The target is a bacterial HNH nuclease domain-containing protein.

Target sequence: MKIKQNIPSRSYSGIRWTTNKSNKKRLIIDFDKKCAYCDDADKYAGGSKMYHVEHFAPKEKFPELKFTYDNLLYSCPFCNISKSNKWPSESSSINVVGNNGFVDPCSDEYNNHLKRNPDGSIFYLTPVGEYMYYELKLYLQRHQLIYNLERVHKKLKEVKQEIENRKRLNKTVDNLESLYKDLCVVFYEYYNDFFDEID

Starting nanobody, numbered sequentially along the chain: QVQLVESGGGLVQAGGSLRLSCAASGSSISGDIVGWYRQAPGKQRELVATIPPYGNAAYADSVKGRFTISRDNAKNTVYLQMNSLKPEDTAVYYCRHVIIRGGYPYDYWGQGTQVTVSS

The predicted pose of the binder on its target:
């Protein structure tokens, strides 16, 4: 499975904004309320207030890019803290040296380096993907649990909508109601694992 | 104490095949990320093949279609089937296991096994 079903696109190319408050409003939209690196929905880590304006090329090494939108990402606290000011070179345009570095999540290449396993965990496909996997701590169980919570939650909404549609047409719903109950149990189990998440 | 022992290396002619084995002791491999890495003289160690505990393997571009990684959890052993060998595959091959515990990756390496491909 792809790690990103939809590659985010920066809607403001070549325009510099003077504050990250303004940039963050656009980033929330461009990244669909999901972390650029791990794809976690922001609601599982306190929403947009707790998410970061992430500097792809880090601002501590490249302060001239601090407000440059083409250098900005929407990131969860876990990926932001893990990445810190890591960068493989002395140039903001050289994001990979050998096997070390970071692929821009807005690049069409991102899915070539990282994937989702059937159990919802993230895994790497390439040596650069391996570097990102360990340096961003994409192996953390939270990323697997959030992905599974999201996909079960989406399925629950779809099944509920279909139940309502069939009731309006005076059709049977017994099989769908049984599926809905089973999915509620699965959701509750993931919910408990997530809020009792260790490490 | 986790220990990894590689075997199956040796000298082979170009176009030939070898099967490397990595036997683990000290813990089960069923939850491990397992992989094969190689290092040629004067070069950096590079990823050859890796397989997560639950999912499909990934391969370096240079070995795709020629090499196959597999695991046998019952025998606590990881394999690398190497077909259509080329002289540029000459290297020391290392088995690697990563165990994630408490949100931390514990890294274990074997001693390596020499593979030499003659023209």
């Amino acid at each position: 499975m792809k790690i990103k079903q939809n590659i985010p696109s920066r809607s403001y190319s070549g325009i510099r904004w003077t504050t990250n408050k303004s940039n963050k409003k656009r980033l929330i939209i461009d990244f669909d309320k999901k972390c650029a690196y791990c794809d976690d929905a922001d609601k599982y880590a306190g929403g947009s207030k707790m998410y970061h304006v992430e500097h792809f090329a880090p601002k501590e090494k490249f302060p001239e890019l601090k407000f440059t939108y083409d250098n900005l990402l929407y990131s969860c606290p876990f990926c932001n803290i893990s990445k810190s000011n890591k960068w493989p070179s002395e140039s903001s345009s050289i994001n990979v040296v050998g096997n070390n570095g970071f692929v821009d999540p807005c690049s069409d290449e991102y899915n070539n380096h990282l994937k989702r396993n059937p159990d919802g965990s993230i895994f790497y496909l390439t040596p650069v993907g391996e570097y990102m996997y360990y340096e961003l701590k994409l192996y953390l169980q939270r990323h697997q649990l959030i992905y599974n919570l999201e996909r079960v939650h989406k399925k629950l909404k779809e099944v509920k909508q279909e139940i309502e549609n069939r009731k309006r047409l005076n059709k049977t719903v017994d099989n769908l109601e049984s599926l809905y109950k089973d999915l509620c149990v699965v959701f509750y189990e993931y919910y408990n694992d997530f809020f009792d998440e260790i490490d | 104490q986790v220990q990894l022992v590689e075997s199956g290396g040796g000298l082979v002619q170009a176009g030939g095949s070898l099967r490397l084995s990595c036997a683990a002791s000290g813990s089960s491999i069923s939850g491990d990320i397992v992989g094969w890495y190689r290092q040629a003289p004067g070069k950096q160690r590079e990823l050859v093949a890796t397989i997560p505990p639950y999912g499909n393997a990934a391969y370096a571009d240079s070995v795709k279609g020629r090499f196959t990684i597999s695991r046998d959890n019952a025998k606590n052993t990881v394999y690398l089937q190497m077909n259509s060998l080329k002289p540029e595959d000459t290297a020391v091959y290392y088995c690697r296991h990563v165990i994630i515990r408490g949100g931390y990756p514990y890294d274990y390496w074997g001693q390596g096994t020499q593979v030499t491909v003659s023209s």

All structures and binding outcomes here are computed, not measured.

Problem: What does Ile51Leu/Tyr104Phe do to the nanobody? Its Ile51, in CDR2, only grazes the target's Phe123, and its Tyr104, in CDR3, brushes the target's Tyr139.

Solution: The variant is predicted to bind far worse, so the starting design stays. The model cannot place it confidently on the target. Both edits are chemically mild, and the faint original contacts do not explain so large a drop.

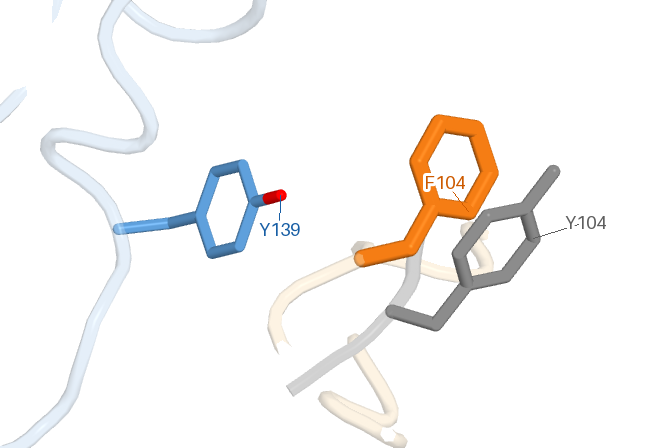
Tyr104Phe beside the target's Tyr139, with the old side chain in gray, the new one in orange and the target in blue. Only one of the repeated predictions is pictured each time, with dashes for its possible hydrogen bonds; the discussion ignores those that don't recur across predictions.

Problem: How does Arg96Lys/Gly103Val fare? In CDR3, Arg96 forms a salt bridge with the target's Glu130, while Gly103 skims the target's Tyr139 and Leu140.

Solution: It comes out far behind in the prediction, and both edits are dropped. No reliable binding position emerges. Lysine keeps the charge but may lack arginine's reach and hydrogen-bonding geometry, and valine may restrict a loop that needs glycine's flexibility.

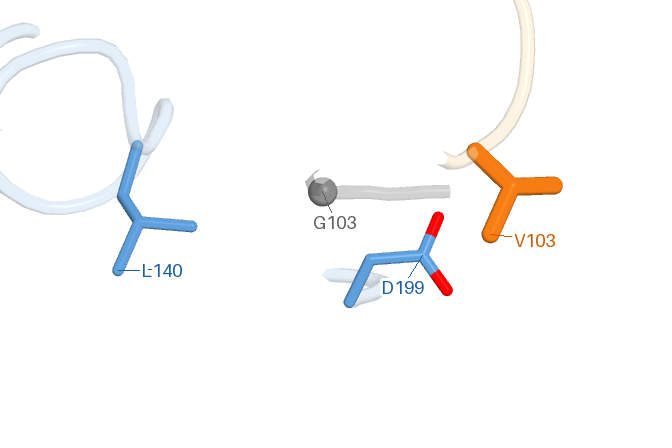
Gly103Val laid onto the earlier design's pose, with the target's Leu140 and Asp199.

Problem: What about Ile33Val/Gly102Asp? Ile33, in CDR1, rests against the target's Phe123 and Tyr133. Gly102, in CDR3, has no lasting contact with the target.

Solution: Predicted affinity is much lower, and the start remains the best design so far. Val33 still meets Phe123 but no longer Tyr133, and Asp102 finds no steady partner. The shorter side chain plausibly leaves a hydrophobic gap, though replacing the glycine could also matter.

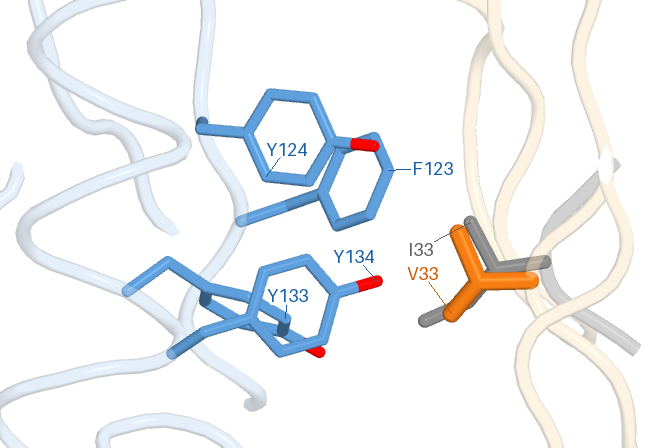
Ile33Val among the target's Phe123, Tyr124, Tyr133 and Tyr134.

Problem: Where does Pro52Met/Gly103Asp lead? Pro52, in CDR2, lies against the target's Phe123, and Gly103 sits at the edge of the target's Tyr139 and Leu140.

Solution: By the model, this variant is far less likely to bind than the start, and it is set aside. Its placement is uncertain. Methionine may be too long for the space by Phe123, or aspartate may be unwelcome beside a hydrophobic patch.

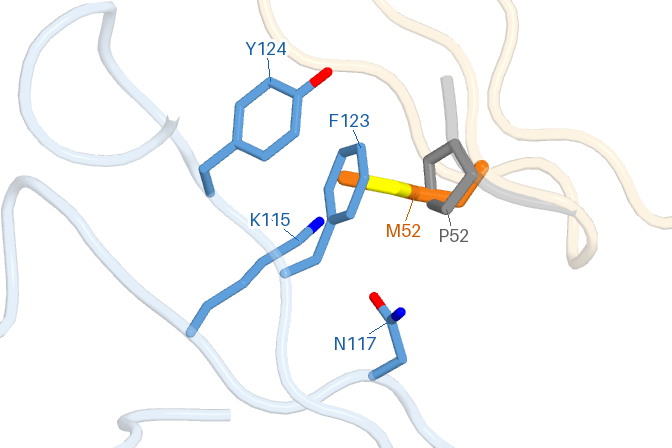
Pro52Met overlaid on the earlier pose, with the target's Lys115, Asn117, Phe123 and Tyr124.

Problem: What follows from Asn56Phe/Gly103Ala? Asn56, in CDR2, has a backbone hydrogen bond with the target's Lys115, and Gly103 lightly touches the target's Tyr139 and Leu140.

Solution: The pair is far inferior to the start by the score and is discarded. There is no dependable complex to inspect. A bulky ring may fit poorly near Lys115, or even an added methyl group at position 103 may disturb CDR3.

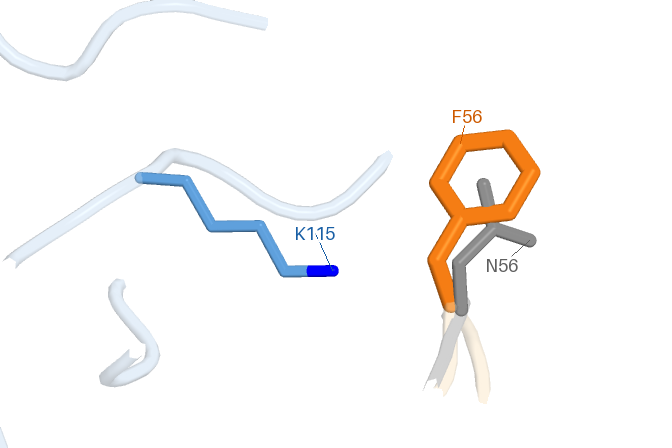
Asn56Phe overlaid on the earlier pose, next to the target's Lys115.

Problem: How does the interface take Thr50Phe/Val98Ala? Thr50, in CDR2, nestles against the target's strand residues Phe123 and Tyr124 and hydrogen bonds to the latter. Val98, in CDR3, leans on the target's Tyr134.

Solution: Predicted affinity falls far below that of the start, which is retained. The model settles on no clear arrangement. Phenylalanine lacks threonine's hydroxyl and may crowd the strand, while alanine offers Tyr134 less hydrophobic surface.

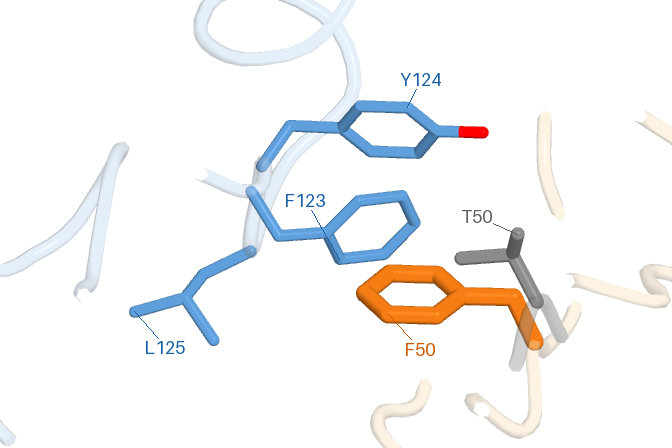
Thr50Phe with the target's Phe123, Tyr124 and Leu125.

Problem: What is the effect of Tyr54Arg/Ile100Leu? Tyr54, in CDR2, brushes the target loop of Asn117, Pro118 and Asp119. Ile100, in CDR3, presses against the target's Tyr139.

Solution: This design is predicted to bind much worse than the start and is not kept. Its contacts cannot be read with confidence. Despite the nearby acidic Asp119, the loop may prefer a ring to arginine, or leucine's different branching may fit Tyr139 poorly.

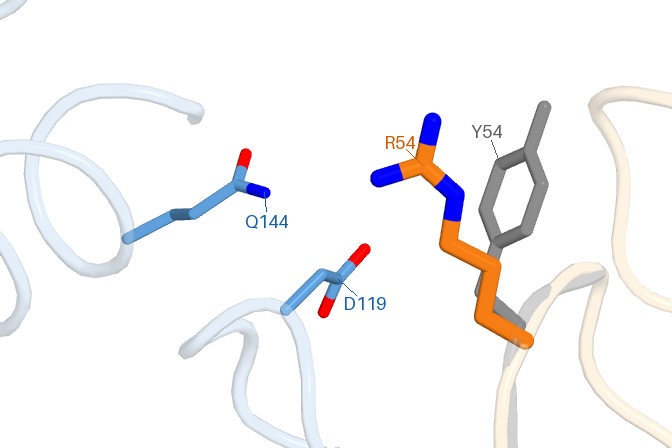
Tyr54Arg laid onto the earlier pose, with the target's Asp119 and Gln144.

Problem: How does Gly55Gln/Arg96Phe compare with the start? Gly55, in CDR2, just reaches the target's Asn117 and Pro118, and Arg96 pairs with the target's Glu130.

Solution: The prediction puts it far behind, so neither edit carries forward. No convincing binding mode appears. Phenylalanine cannot form a salt bridge, which is a likely cost, and glutamine may crowd the target loop.

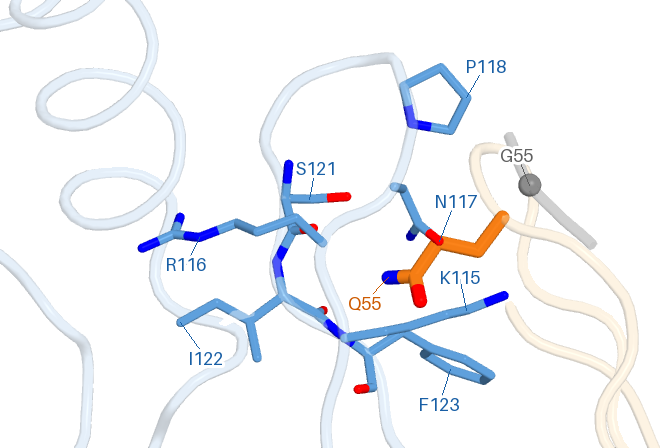
Gly55Gln laid onto the earlier pose, with the target's Lys115, Arg116, Asn117, Pro118, Ser121, Ile122 and Phe123.

Problem: What happens with Gly102His/Pro105Trp in CDR3? Gly102 has no regular partner on the target, whereas Pro105 sits against the target's Tyr134 and Tyr139.

Solution: The model rates binding as much less likely, and the start stands. The variant's position on the target is unresolved. Tryptophan may be too large for proline's place by the tyrosines, and either edit could reshape the loop.

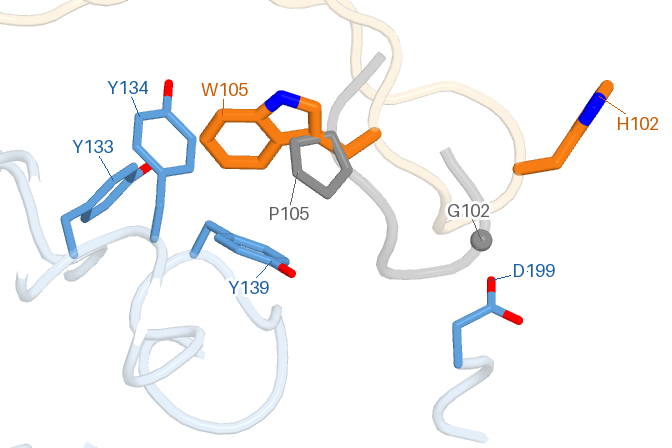
Pro105Trp and Gly102His overlaid on the earlier pose, with the target's Tyr133, Tyr134, Tyr139 and Asp199.

Problem: And Ile33Trp/Tyr104Leu? Ile33 contacts the target's Phe123 and Tyr133, while Tyr104 has only a glancing touch on the target's Tyr139.

Solution: By the score it is far inferior, leaving the start in place. With no trustworthy structure, the reason is a guess: tryptophan may overfill the space among the target's rings, or CDR3 may depend on Tyr104 for its shape.

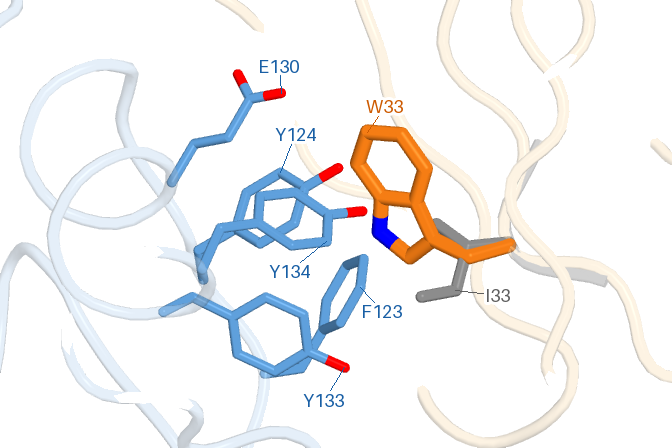
Ile33Trp overlaid on the earlier pose, with the target's Phe123, Tyr124, Glu130, Tyr133 and Tyr134.

Problem: What does Tyr59Thr/Pro105Lys bring? Tyr59, in CDR2, grazes the target's Leu125, and Pro105 lies on the target's Tyr134 and Tyr139.

Solution: It brings much lower predicted affinity than the start, and the edits are dropped. The model gives no firm placement. A flexible, charged lysine probably substitutes poorly for a compact ring on this aromatic surface, though losing Tyr59 may contribute.

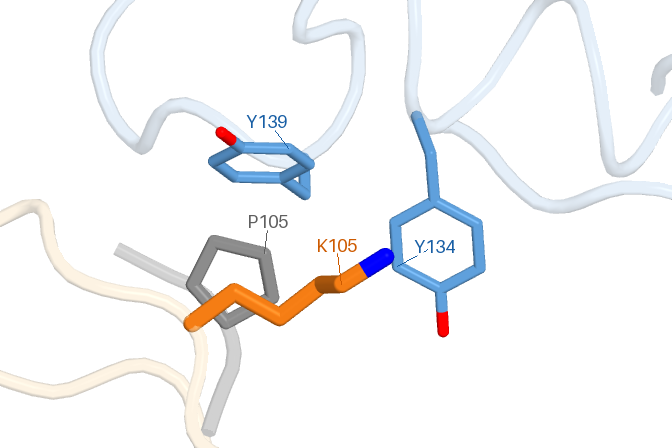
Pro105Lys laid onto the earlier pose, beside the target's Tyr134 and Tyr139.

Problem: How does Ile33Thr/Pro52Phe turn out? Both original residues rest on the target's Phe123, and Ile33 also reaches the target's Tyr133.

Solution: The variant lands far behind the start in the prediction and is discarded. How it would sit is unclear. Threonine is smaller and more polar than isoleucine, and phenylalanine much bulkier than proline, so either could spoil the fit around Phe123.

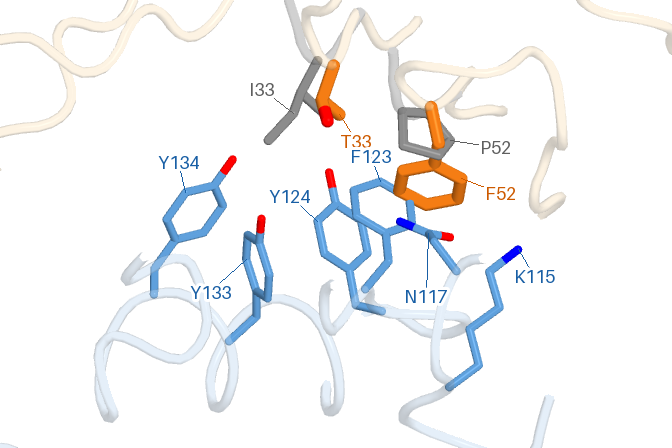
Pro52Phe and Ile33Thr laid onto the earlier pose, with the target's Lys115, Asn117, Phe123, Tyr124, Tyr133 and Tyr134.

Problem: What comes of Tyr54Val/Pro105Ile? Tyr54 skims the target's Asn117, Pro118 and Asp119, and Pro105 meets the target's Tyr134 and Tyr139.

Solution: Binding is predicted to be far worse, so the start is still the best design so far. No secure pose is found. Isoleucine is hydrophobic but lacks proline's backbone constraint, which CDR3 may need, and valine may be too short to reach the target loop.

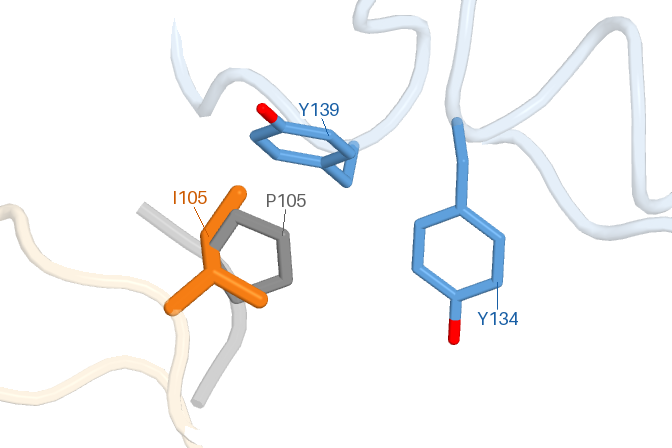
Pro105Ile overlaid on the earlier pose, with the target's Tyr134 and Tyr139.

Problem: Where does Pro52Thr/Gly103Met leave the design? Pro52 leans on the target's Phe123, and Gly103 faintly touches the target's Tyr139 and Leu140.

Solution: It is much less likely to bind than the start, by the model, and is not kept. Its interface is too uncertain to read. Every trial replacing Gly103 fares badly, which suggests the loop needs glycine, but each has a second edit, and threonine may be at fault here.

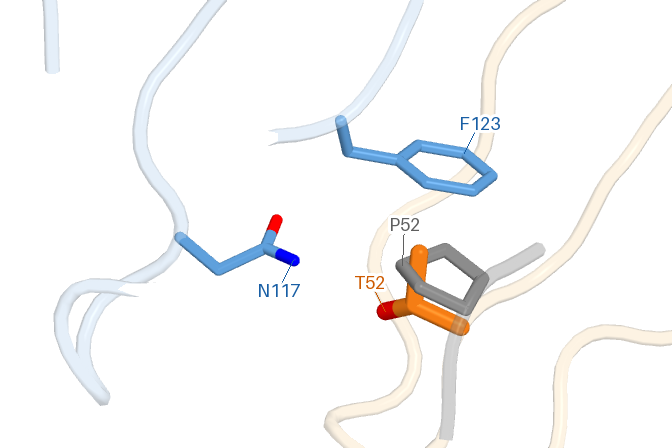
Pro52Thr overlaid on the earlier pose, with the target's Asn117 and Phe123.

Problem: What about Ser30Ile/Pro52Asn? Ser30, in CDR1, makes no consistent contact with the target, and Pro52 sits against the target's Phe123.

Solution: This pair comes out ahead in the prediction and becomes the best design so far. Asn52 stays against Phe123 and adds a hydrogen bond to the target's Asn117, while Ile30 has no steady contact.

Elsewhere, the binder's Leu47 now meets the target's Glu130, and its Tyr54 settles onto the target's Asn117 and Pro118. The binder's Thr50 and Val98 ease off the target's Phe123 and Tyr134, respectively, and its Asn56 loses the backbone hydrogen bond to Lys115. Asparagine's compact amide may suit Asn117 in a way that methionine, phenylalanine and threonine do not, although no trial separates its effect from that of Ile30.

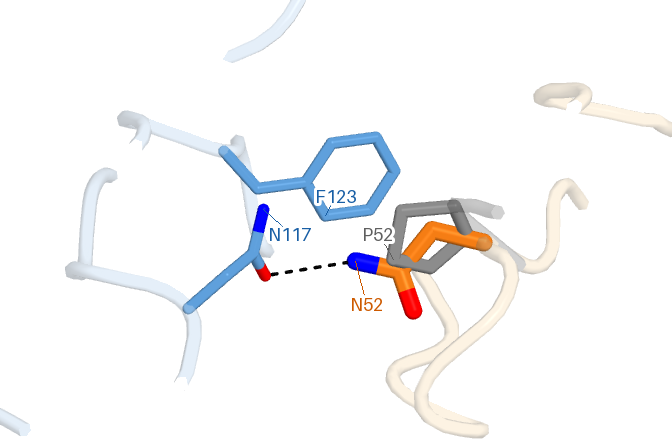
Pro52Asn with the target's Asn117 and Phe123.

Problem: What does Asn56Thr/Ala57Thr do on top of Ser30Ile/Pro52Asn? In that design's CDR2, Asn56 lies against the target's Lys115 and Phe123 and has a different hydrogen bond to Lys115. Ala57 grazes the target's Leu125.

Solution: Predicted affinity is higher than for the best design so far, and both edits are kept. Thr56 stays on Phe123 but gives up Lys115, Thr57 brushes the target's Tyr124 and Leu125, and the binder's Ala58 loses contact with the target's Thr126. These contacts do not explain the gain. One possibility is that threonines, which favor an extended backbone, steady this stretch of CDR2.

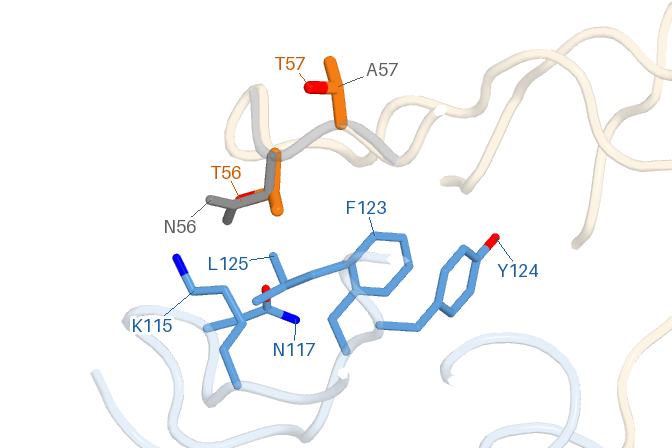
Asn56Thr and Ala57Thr with the target's Lys115, Asn117, Phe123, Tyr124 and Leu125.

The best design overall carries Ser30Ile/Pro52Asn/Asn56Thr/Ala57Thr. It is predicted to bind far better than the start, and its modelled interface is confident.

Final sequence: QVQLVESGGGLVQAGGSLRLSCAASGSSIIGDIVGWYRQAPGKQRELVATINPYGTTAYADSVKGRFTISRDNAKNTVYLQMNSLKPEDTAVYYCRHVIIRGGYPYDYWGQGTQVTVSS

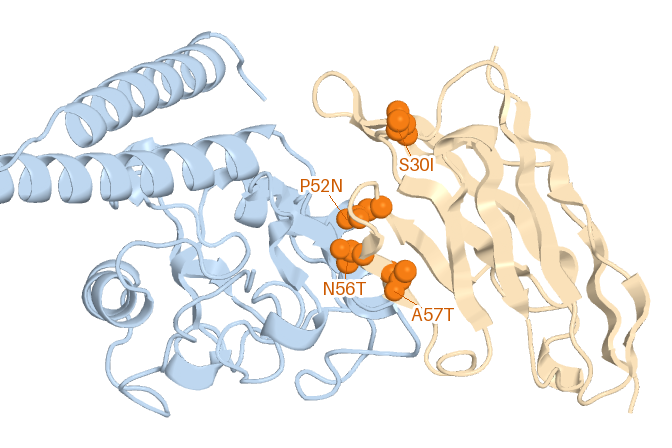
The whole final complex, with the target in pale blue, the binder in pale orange and the side chains that differ from the start as orange spheres.

The predictions favor a binder that covers this target's aromatic residues with modestly sized side chains. The binder's Ile33, Asn52 and Thr56 gather around the target's Phe123, with Ile33 extending to Tyr133. In CDR3, the hydrophobic Val98, Ile100 and Pro105 cover the target's Tyr134 and Tyr139, while the small Ala58 of CDR2 fits against its Tyr124 and Leu125.

They also favor matched polar partners around that patch. The target's helical Glu130 takes a salt bridge from the binder's Arg96 and a hydrogen bond from framework Tyr37, with Leu47 alongside. In CDR2, Thr50, Asn52 and Tyr54 hydrogen bond to the target's Tyr124, Asn117 and Asp119, respectively. A bond from position 56 to the target's Lys115 appears dispensable.

The predictions disfavor designs that shrink or enlarge the binder's Ile33, put bulky side chains at positions 50, 52 or 56, or replace Tyr54, Arg96 or any residue from Gly102 to Pro105, even those that scarcely touch the target. Because all edits come in pairs, these are cautions about positions and not verdicts on single substitutions.